# A minibinder against a Methylomonas protein, one swap at a time

The starting design is a 75-residue minibinder that rests helices, strands and loops against its target, a carboxypeptidase regulatory-like domain-containing protein from Methylomonas. Every structure and outcome here is a model's prediction, not an experimental result.

Target sequence: MKLFHLAFMLPWIAYSFSAIADPAPLQPQIQGDVTFVSGGIGGDERDALQAVRADYNLSLLFSMQGTGEYFSDVAVRINDAKNQTVLDTVSDGPMLFAKLKPGRYRISAAHEGQEIRKTVTVDNKHRSPLSFTWPGD

Starting design: MATYTFNFFDGDDWMRGKDTTLSITVTVPDDMTDYEEIKRYALAVVAEINAAEGSNFLLDGYNEPREGRHYEVVV

Predicted starting complex, target first:
Amino acid sequence: MKLFHLAFMLPWIAYSFSAIADPAPLQPQIQGDVTFVSGGIGGDERDALQAVRADYNLSLLFSMQGTGEYFSDVAVRINDAKNQTVLDTVSDGPMLFAKLKPGRYRISAAHEGQEIRKTVTVDNKHRSPLSFTWPGD
Amino acid sequence: MATYTFNFFDGDDWMRGKDTTLSITVTVPDDMTDYEEIKRYALAVVAEINAAEGSNFLLDGYNEPREGRHYEVVV
Repeated sequence: MKLFHLAFMLPWIAYSFSAIADPAPLQPQIQGDVTFVSGGIGGDERDALQAVRADYNLSLLFSMQGTGEYFSDVAVRINDAKNQTVLDTVSDGPMLFAKLKPGRYRISAAHEGQEIRKTVTVDNKHRSPLSFTWPGD
Repeated sequence: MATYTFNFFDGDDWMRGKDTTLSITVTVPDDMTDYEEIKRYALAVVAEINAAEGSNFLLDGYNEPREGRHYEVVV
């Protein structure tokens, strides 16, 4: 019976520790030749992404169709025209910016086992915005 | 009664460099405390707006209320 007094505190602490992914979400990351950044949870992260968007030529948005729900933890894989993987990461939020060499790419985005694939041609003059929208439940 | 404010931004406008926002205030009985249940009322309103206007308003996770369009729901 006395053990129950100690157990009541642990669930809250565990939830706090489970949310420990406190990266510098707007620090550019590098994978091979690809520079990228992800985030966009909350207005501060959205503003920070807008401030750096000119440095990137690919912009991805991840959302649930029609429901207004955002989400994170989207697995992103980008393959070039030779079918070589140039980026393989998990997005920290609903948005991912990447700097790619000009060319054609196949982009795979997966959330909770549901994969959406899109193709894009990227250049150095324009942002290439793509939206990935999963069906709502 | 208790009130909860949910902020939204248009994701398609955001990708174009525009900051288009709205907020939804949900007023619920004091014994309704399940955040996910309360959030679903706000999401239902946004879904209707998105369908009617062809917009893509998305929930904004940690925002304070912003100036812009405002809707109220009383449960």

The binder's Phe9 and Trp14 cover a patch around the target's Met95, while binder Met15 lies against neighboring strands. Binder Leu59 makes a backbone hydrogen bond with target Gly68. A binder loop carrying Asp60, Tyr62 and Arg66 faces the charged start of a target helix, home to Asp44, Glu45, Arg46 and Asp47.

Each step makes a swap in the best design so far, the incumbent, and is judged against it.

## The aromatic patch and the flanking loops

The first step is W14F, and the bottom line is that predicted binding is about the same. In the binder's first helix, phenylalanine touches the same target residues as tryptophan: Arg46, Leu49, Gln50, Met95 and Phe97. A backbone hydrogen bond to Gln50 drops out, but the smaller ring seems enough to cover the patch. Trp14 stays.

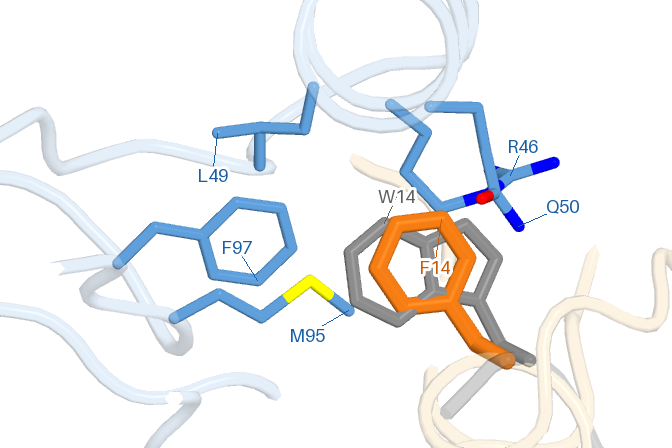
W14F beside target Arg46, Leu49, Gln50, Met95 and Phe97, with the old side chain gray, the new one orange and the target's residues blue. Throughout, dashed lines are the polar contacts of just the one model drawn; a bond that most other predictions lack is treated as absent in the text.

As far as modelled binding goes, Y62I is neutral. This loop position trades tyrosine's contact with target Ile41 for isoleucine's contact with target Gly43. One modest contact apparently substitutes for another, and the starting design remains the incumbent.

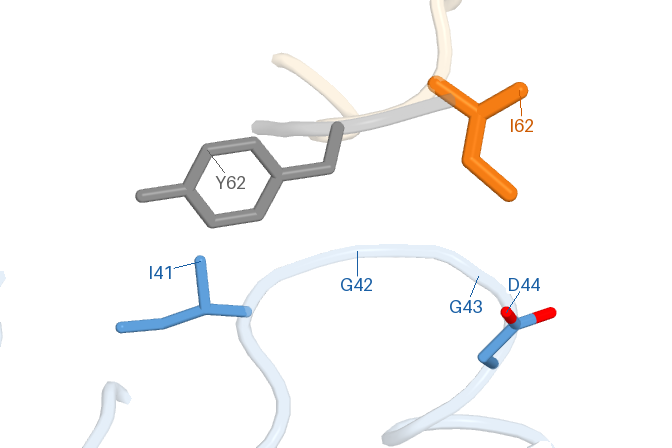
Y62I beside target Ile41, Gly42, Gly43 and Asp44.

In silico, the L43F variant's affinity is on par with the incumbent's. Leucine in the binder's second helix rests on target Gly68, whereas phenylalanine leans on target Glu69, which loses its salt bridge to binder Lys39. The extra bulk brings no net benefit and is not kept.

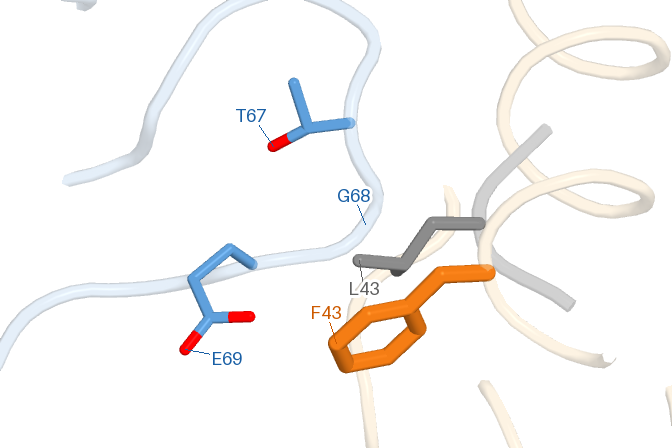
L43F beside target Thr67, Gly68 and Glu69.

For Y62R, the model expects binding to rise sharply. The loop residue leaves target Ile41, settles against target Gly43 and forms a salt bridge with target Asp47. A positive charge plausibly suits this mostly acidic end of the helix, despite the target's nearby Arg46. Other contacts rearrange too, with binder Asn50 gaining a hydrogen bond to the backbone of target Gly66. Y62R is carried forward.

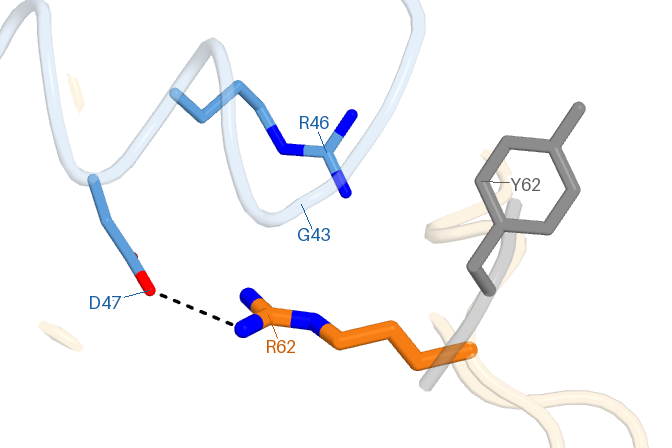
Y62R beside target Gly43, Arg46 and Asp47, with the old binder laid onto the new pose.

## The binder's first helix and strand

When introduced into this binder, M15A is predicted to impair binding severely. Methionine reaches from the first helix to the target's Ser59, Leu60, Leu61 and Pro129. Alanine keeps a backbone hydrogen bond to target Arg53 but is too short for any of that packing, which probably explains the cost. Met15 stays.

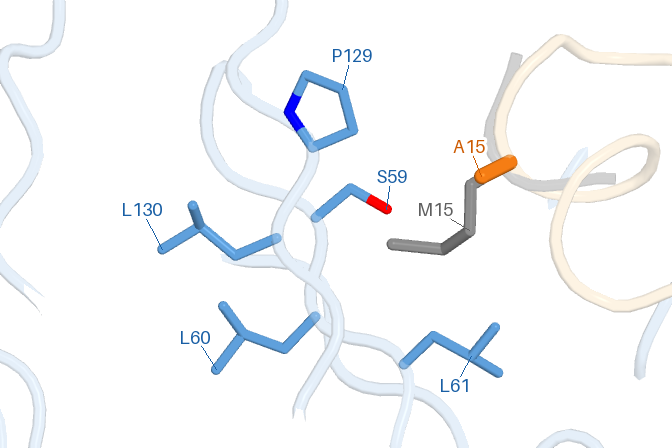
M15A beside target Ser59, Leu60, Leu61, Pro129 and Leu130.

One would expect the F9K variant to bind far more weakly than the incumbent. Phenylalanine on the binder's first strand lies against target Arg46 and Met95, while lysine finds no lasting partner. The swap removes a nonpolar ring and brings a positive charge toward an arginine, and either could hurt. Phe9 is retained.

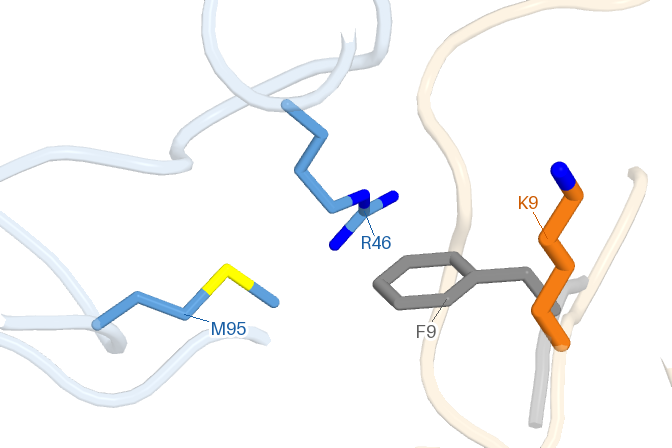
F9K beside target Arg46 and Met95.

## The loop facing the target helix

The bottom line on D60Y is much poorer predicted binding. The binder's aspartate holds target Arg46 through a salt bridge and a backbone hydrogen bond. Tyrosine gives these up and simply rests against target Gly43 and Arg46. Packing seems a poor replacement for the charge pair, and the swap is dropped.

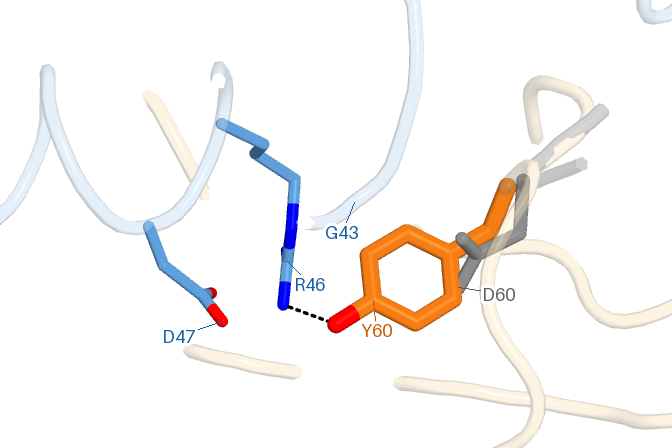
D60Y beside target Gly43, Arg46 and Asp47.

As far as computed binding goes, R62E is strongly detrimental. Arginine's salt bridge to target Asp47 and its contact with target Gly43 vanish, and glutamate makes no stable contact in return. The acidic residues on the target helix likely repel it, so the binder keeps Arg62.

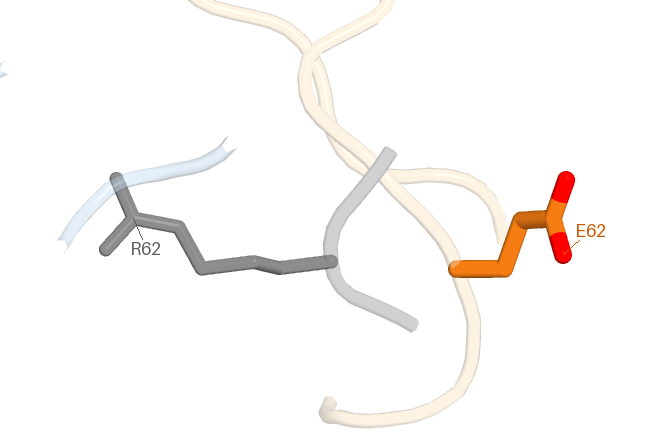
R62E, with the old binder laid onto the new pose.

## Along the target's strands and nearby loops

In silico, the G11W variant's affinity falls far below the incumbent's. Glycine in the binder's first helix only grazes target Leu61. With tryptophan there, the model cannot place the binder reliably, so there are no new contacts to interpret. Lack of room is a reasonable guess, but only a guess. Gly11 stays.

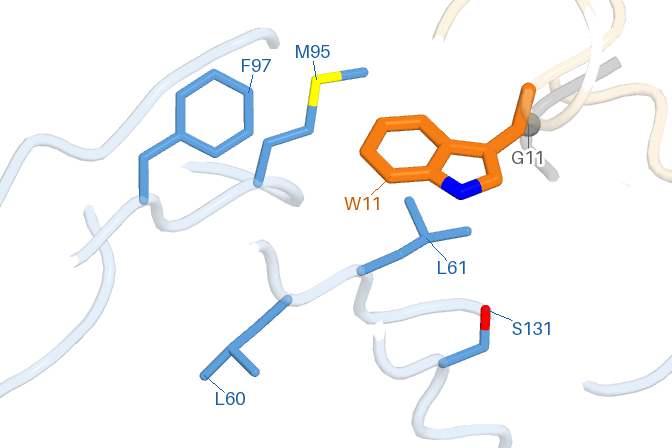
G11W with target Leu60, Leu61, Met95, Phe97 and Ser131.

For L58Y, the model expects binding to fall steeply. Leucine on the binder's third strand nestles among target Leu61, Ser63, Gly68 and Tyr70. Tyrosine adds a hydrogen bond to Ser63 and touches target Glu69, but leaves Leu61 and Gly68. Binder Arg62 also loses its salt bridge to target Asp47, suggesting that the larger ring disturbs the fit beyond its own site. Leu58 is retained.

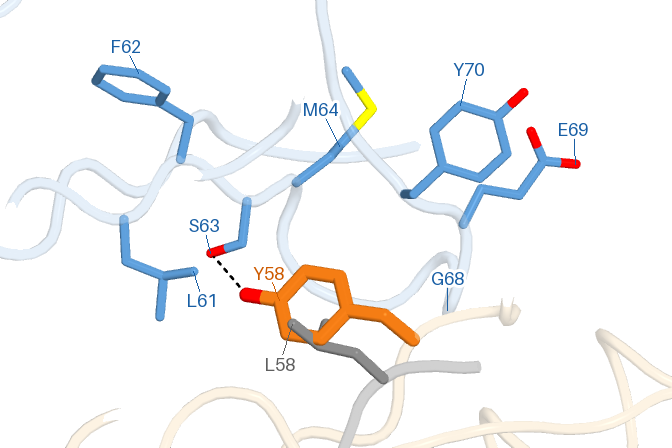
L58Y among target Leu61, Ser63, Gly68, Glu69 and Tyr70.

Introducing N50H is predicted to impair binding. Asparagine in the binder's second helix hydrogen-bonds to the backbone of target Gly66. Histidine still touches that glycine but bonds to target Gln65 instead, and binder Leu58 slips off target Gly68. The smaller amide may fit this loop better, and it stays.

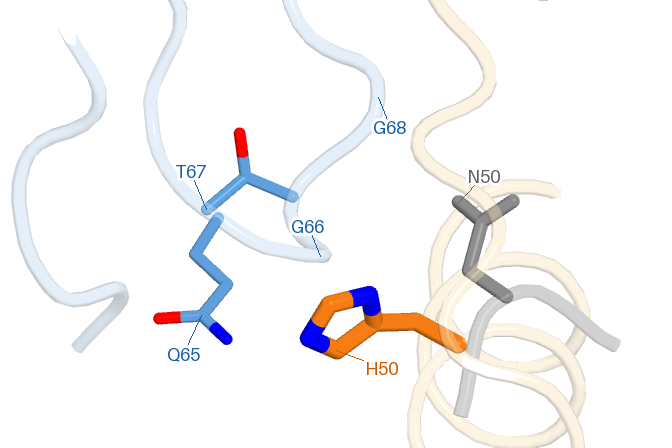
N50H beside target Gln65, Gly66, Thr67 and Gly68.

## Along the target helix

One would expect the G17D variant to bind about as tightly as the incumbent. The binder's loop glycine only brushes target Gln50 and Arg53, while aspartate forms salt bridges with target Arg53 and Arg127. Meanwhile, binder Trp14 loses its hold on target Leu49 and Gln50. The gains and losses may cancel, and the swap is not kept.

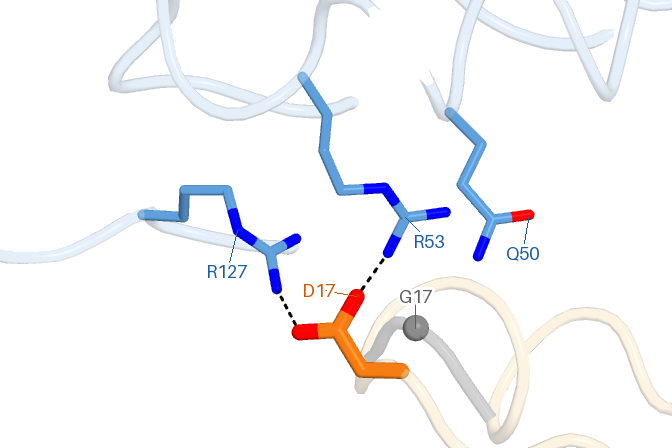
G17D beside target Gln50, Arg53 and Arg127.

For D60M, the bottom line is poorer predicted binding. Methionine's backbone hydrogen-bonds to target Gly42 and Gly43, but its neutral side chain cannot replace the salt bridge to target Arg46. Binder Arg62 also lets go of target Asp47. The loop's charge pairs again appear to matter, and the binder keeps Asp60.

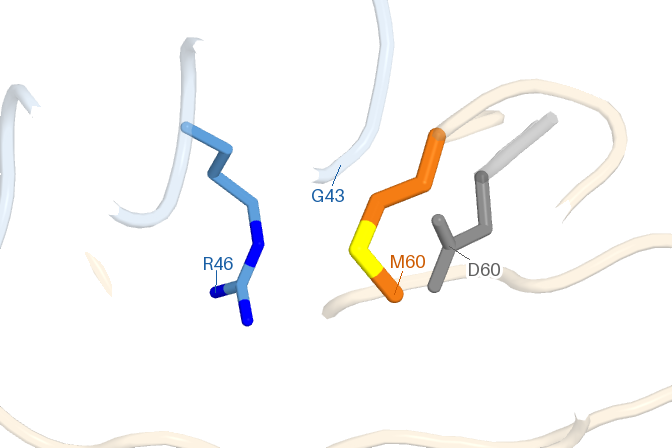
D60M beside target Gly43 and Arg46.

As far as modelled binding goes, W14F, now made alongside Y62R, is beneficial. Phenylalanine keeps tryptophan's contacts with target Arg46, Leu49, Gln50, Met95 and Phe97, this time including the backbone hydrogen bond to Gln50. The pose shifts: binder Gly61 pairs with the backbone of target Ile41, binder Lys39 regains target Glu69, and binder Asn50 leaves target Gly66.

The ring's own contacts do not explain the gain, which may come from how the whole binder settles. A swap that is neutral in one background can help in another, and W14F/Y62R becomes the incumbent.

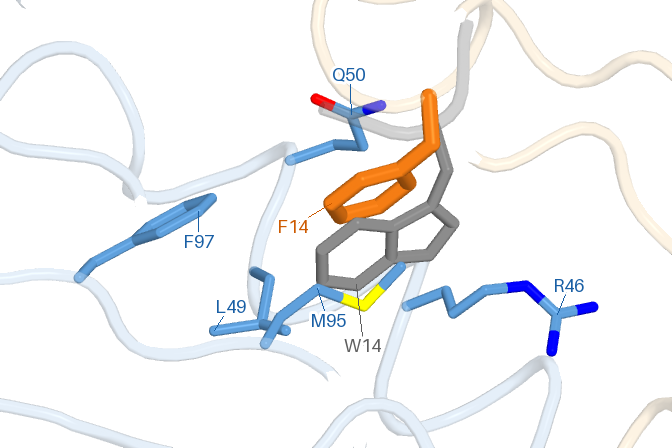
W14F beside target Arg46, Leu49, Gln50, Met95 and Phe97, with the old binder laid onto the new pose.

## The glycines at the start of the helix

In silico, the D60Q variant's affinity declines relative to the incumbent's. Glutamine reaches target Arg46 with a hydrogen bond in place of the salt bridge, and the pose shifts. Binder Asp19 picks up a salt bridge to that arginine, as it does in the tyrosine and methionine variants, but apparently cannot compensate. Asp60 stays.

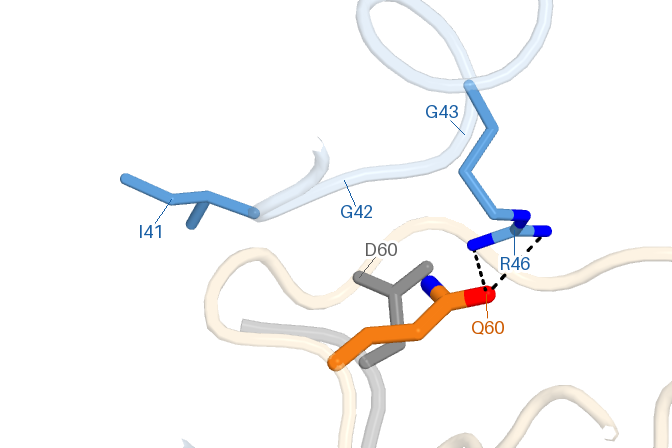
D60Q beside target Ile41, Gly42, Gly43 and Arg46.

For E64T, the model expects binding to rise. The binder's loop glutamate sits near the like charge of target Asp44. Threonine removes that charge, tucks against target Gly43 and hydrogen-bonds to its backbone as the pose adjusts. Both reduced repulsion and the new bond could contribute. W14F/Y62R/E64T is now the incumbent.

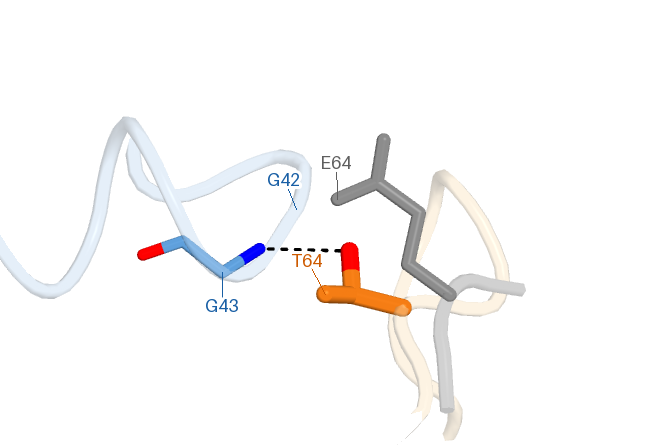
E64T beside target Gly42 and Gly43.

When introduced into this binder, R66L is predicted to impair binding greatly. The loop arginine lies against target Gly43, hydrogen-bonds to its backbone and forms a salt bridge with target Asp47. Leucine has no polar group to do that work and merely skims target Arg46. Binder Phe14 also loses touch with target Phe97, so the damage may extend beyond the loop. Arg66 stays.

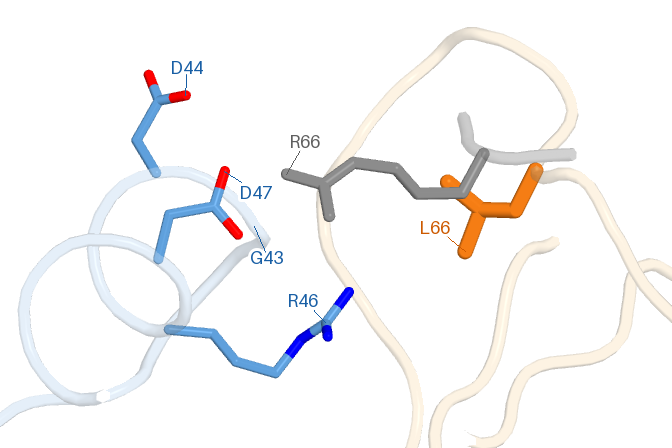
R66L beside target Gly43, Asp44, Arg46 and Asp47.

## What this target wants

The best design overall is W14F/Y62R/E64T, which has a confidently modelled interface and is predicted to bind far better than the start.

Final design: MATYTFNFFDGDDFMRGKDTTLSITVTVPDDMTDYEEIKRYALAVVAEINAAEGSNFLLDGRNTPREGRHYEVVV

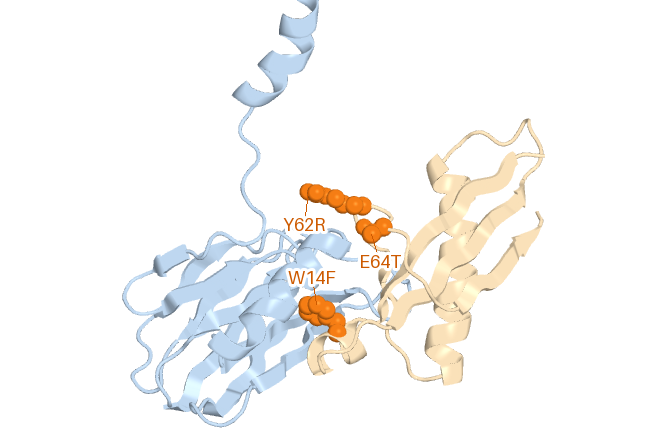
The final complex, with the target pale blue, the binder pale orange and the side chains that differ from the start as orange spheres.

The predictions favor well-fitted nonpolar side chains over the target's strands and the adjoining helix face. That means binder Phe9 and Phe14 around target Met95, the long binder Met15 reaching target Leu61 and Pro129, and binder Leu58 beside target Ser63 and Gly68.

At the start of the target helix, they favor matched charges and hydrogen bonds to the backbone. Binder Asp60 pairs with target Arg46, binder Arg66 pairs with target Asp47, and the small, neutral binder Thr64 bonds to target Gly43. Binder Arg62 ends up paired with target Glu45 rather than Asp47, suggesting that a positive charge near this acidic stretch matters more than its exact partner.

On the binder, the predictions argue against shrinking Met15, putting lysine at position 9, neutralizing Asp60 or Arg66, placing an acid at 62 or 64, and adding bulky rings at 11, 50 or 58. New contacts alone are no guarantee of better predicted binding, since they can come at the expense of those already holding the interface together.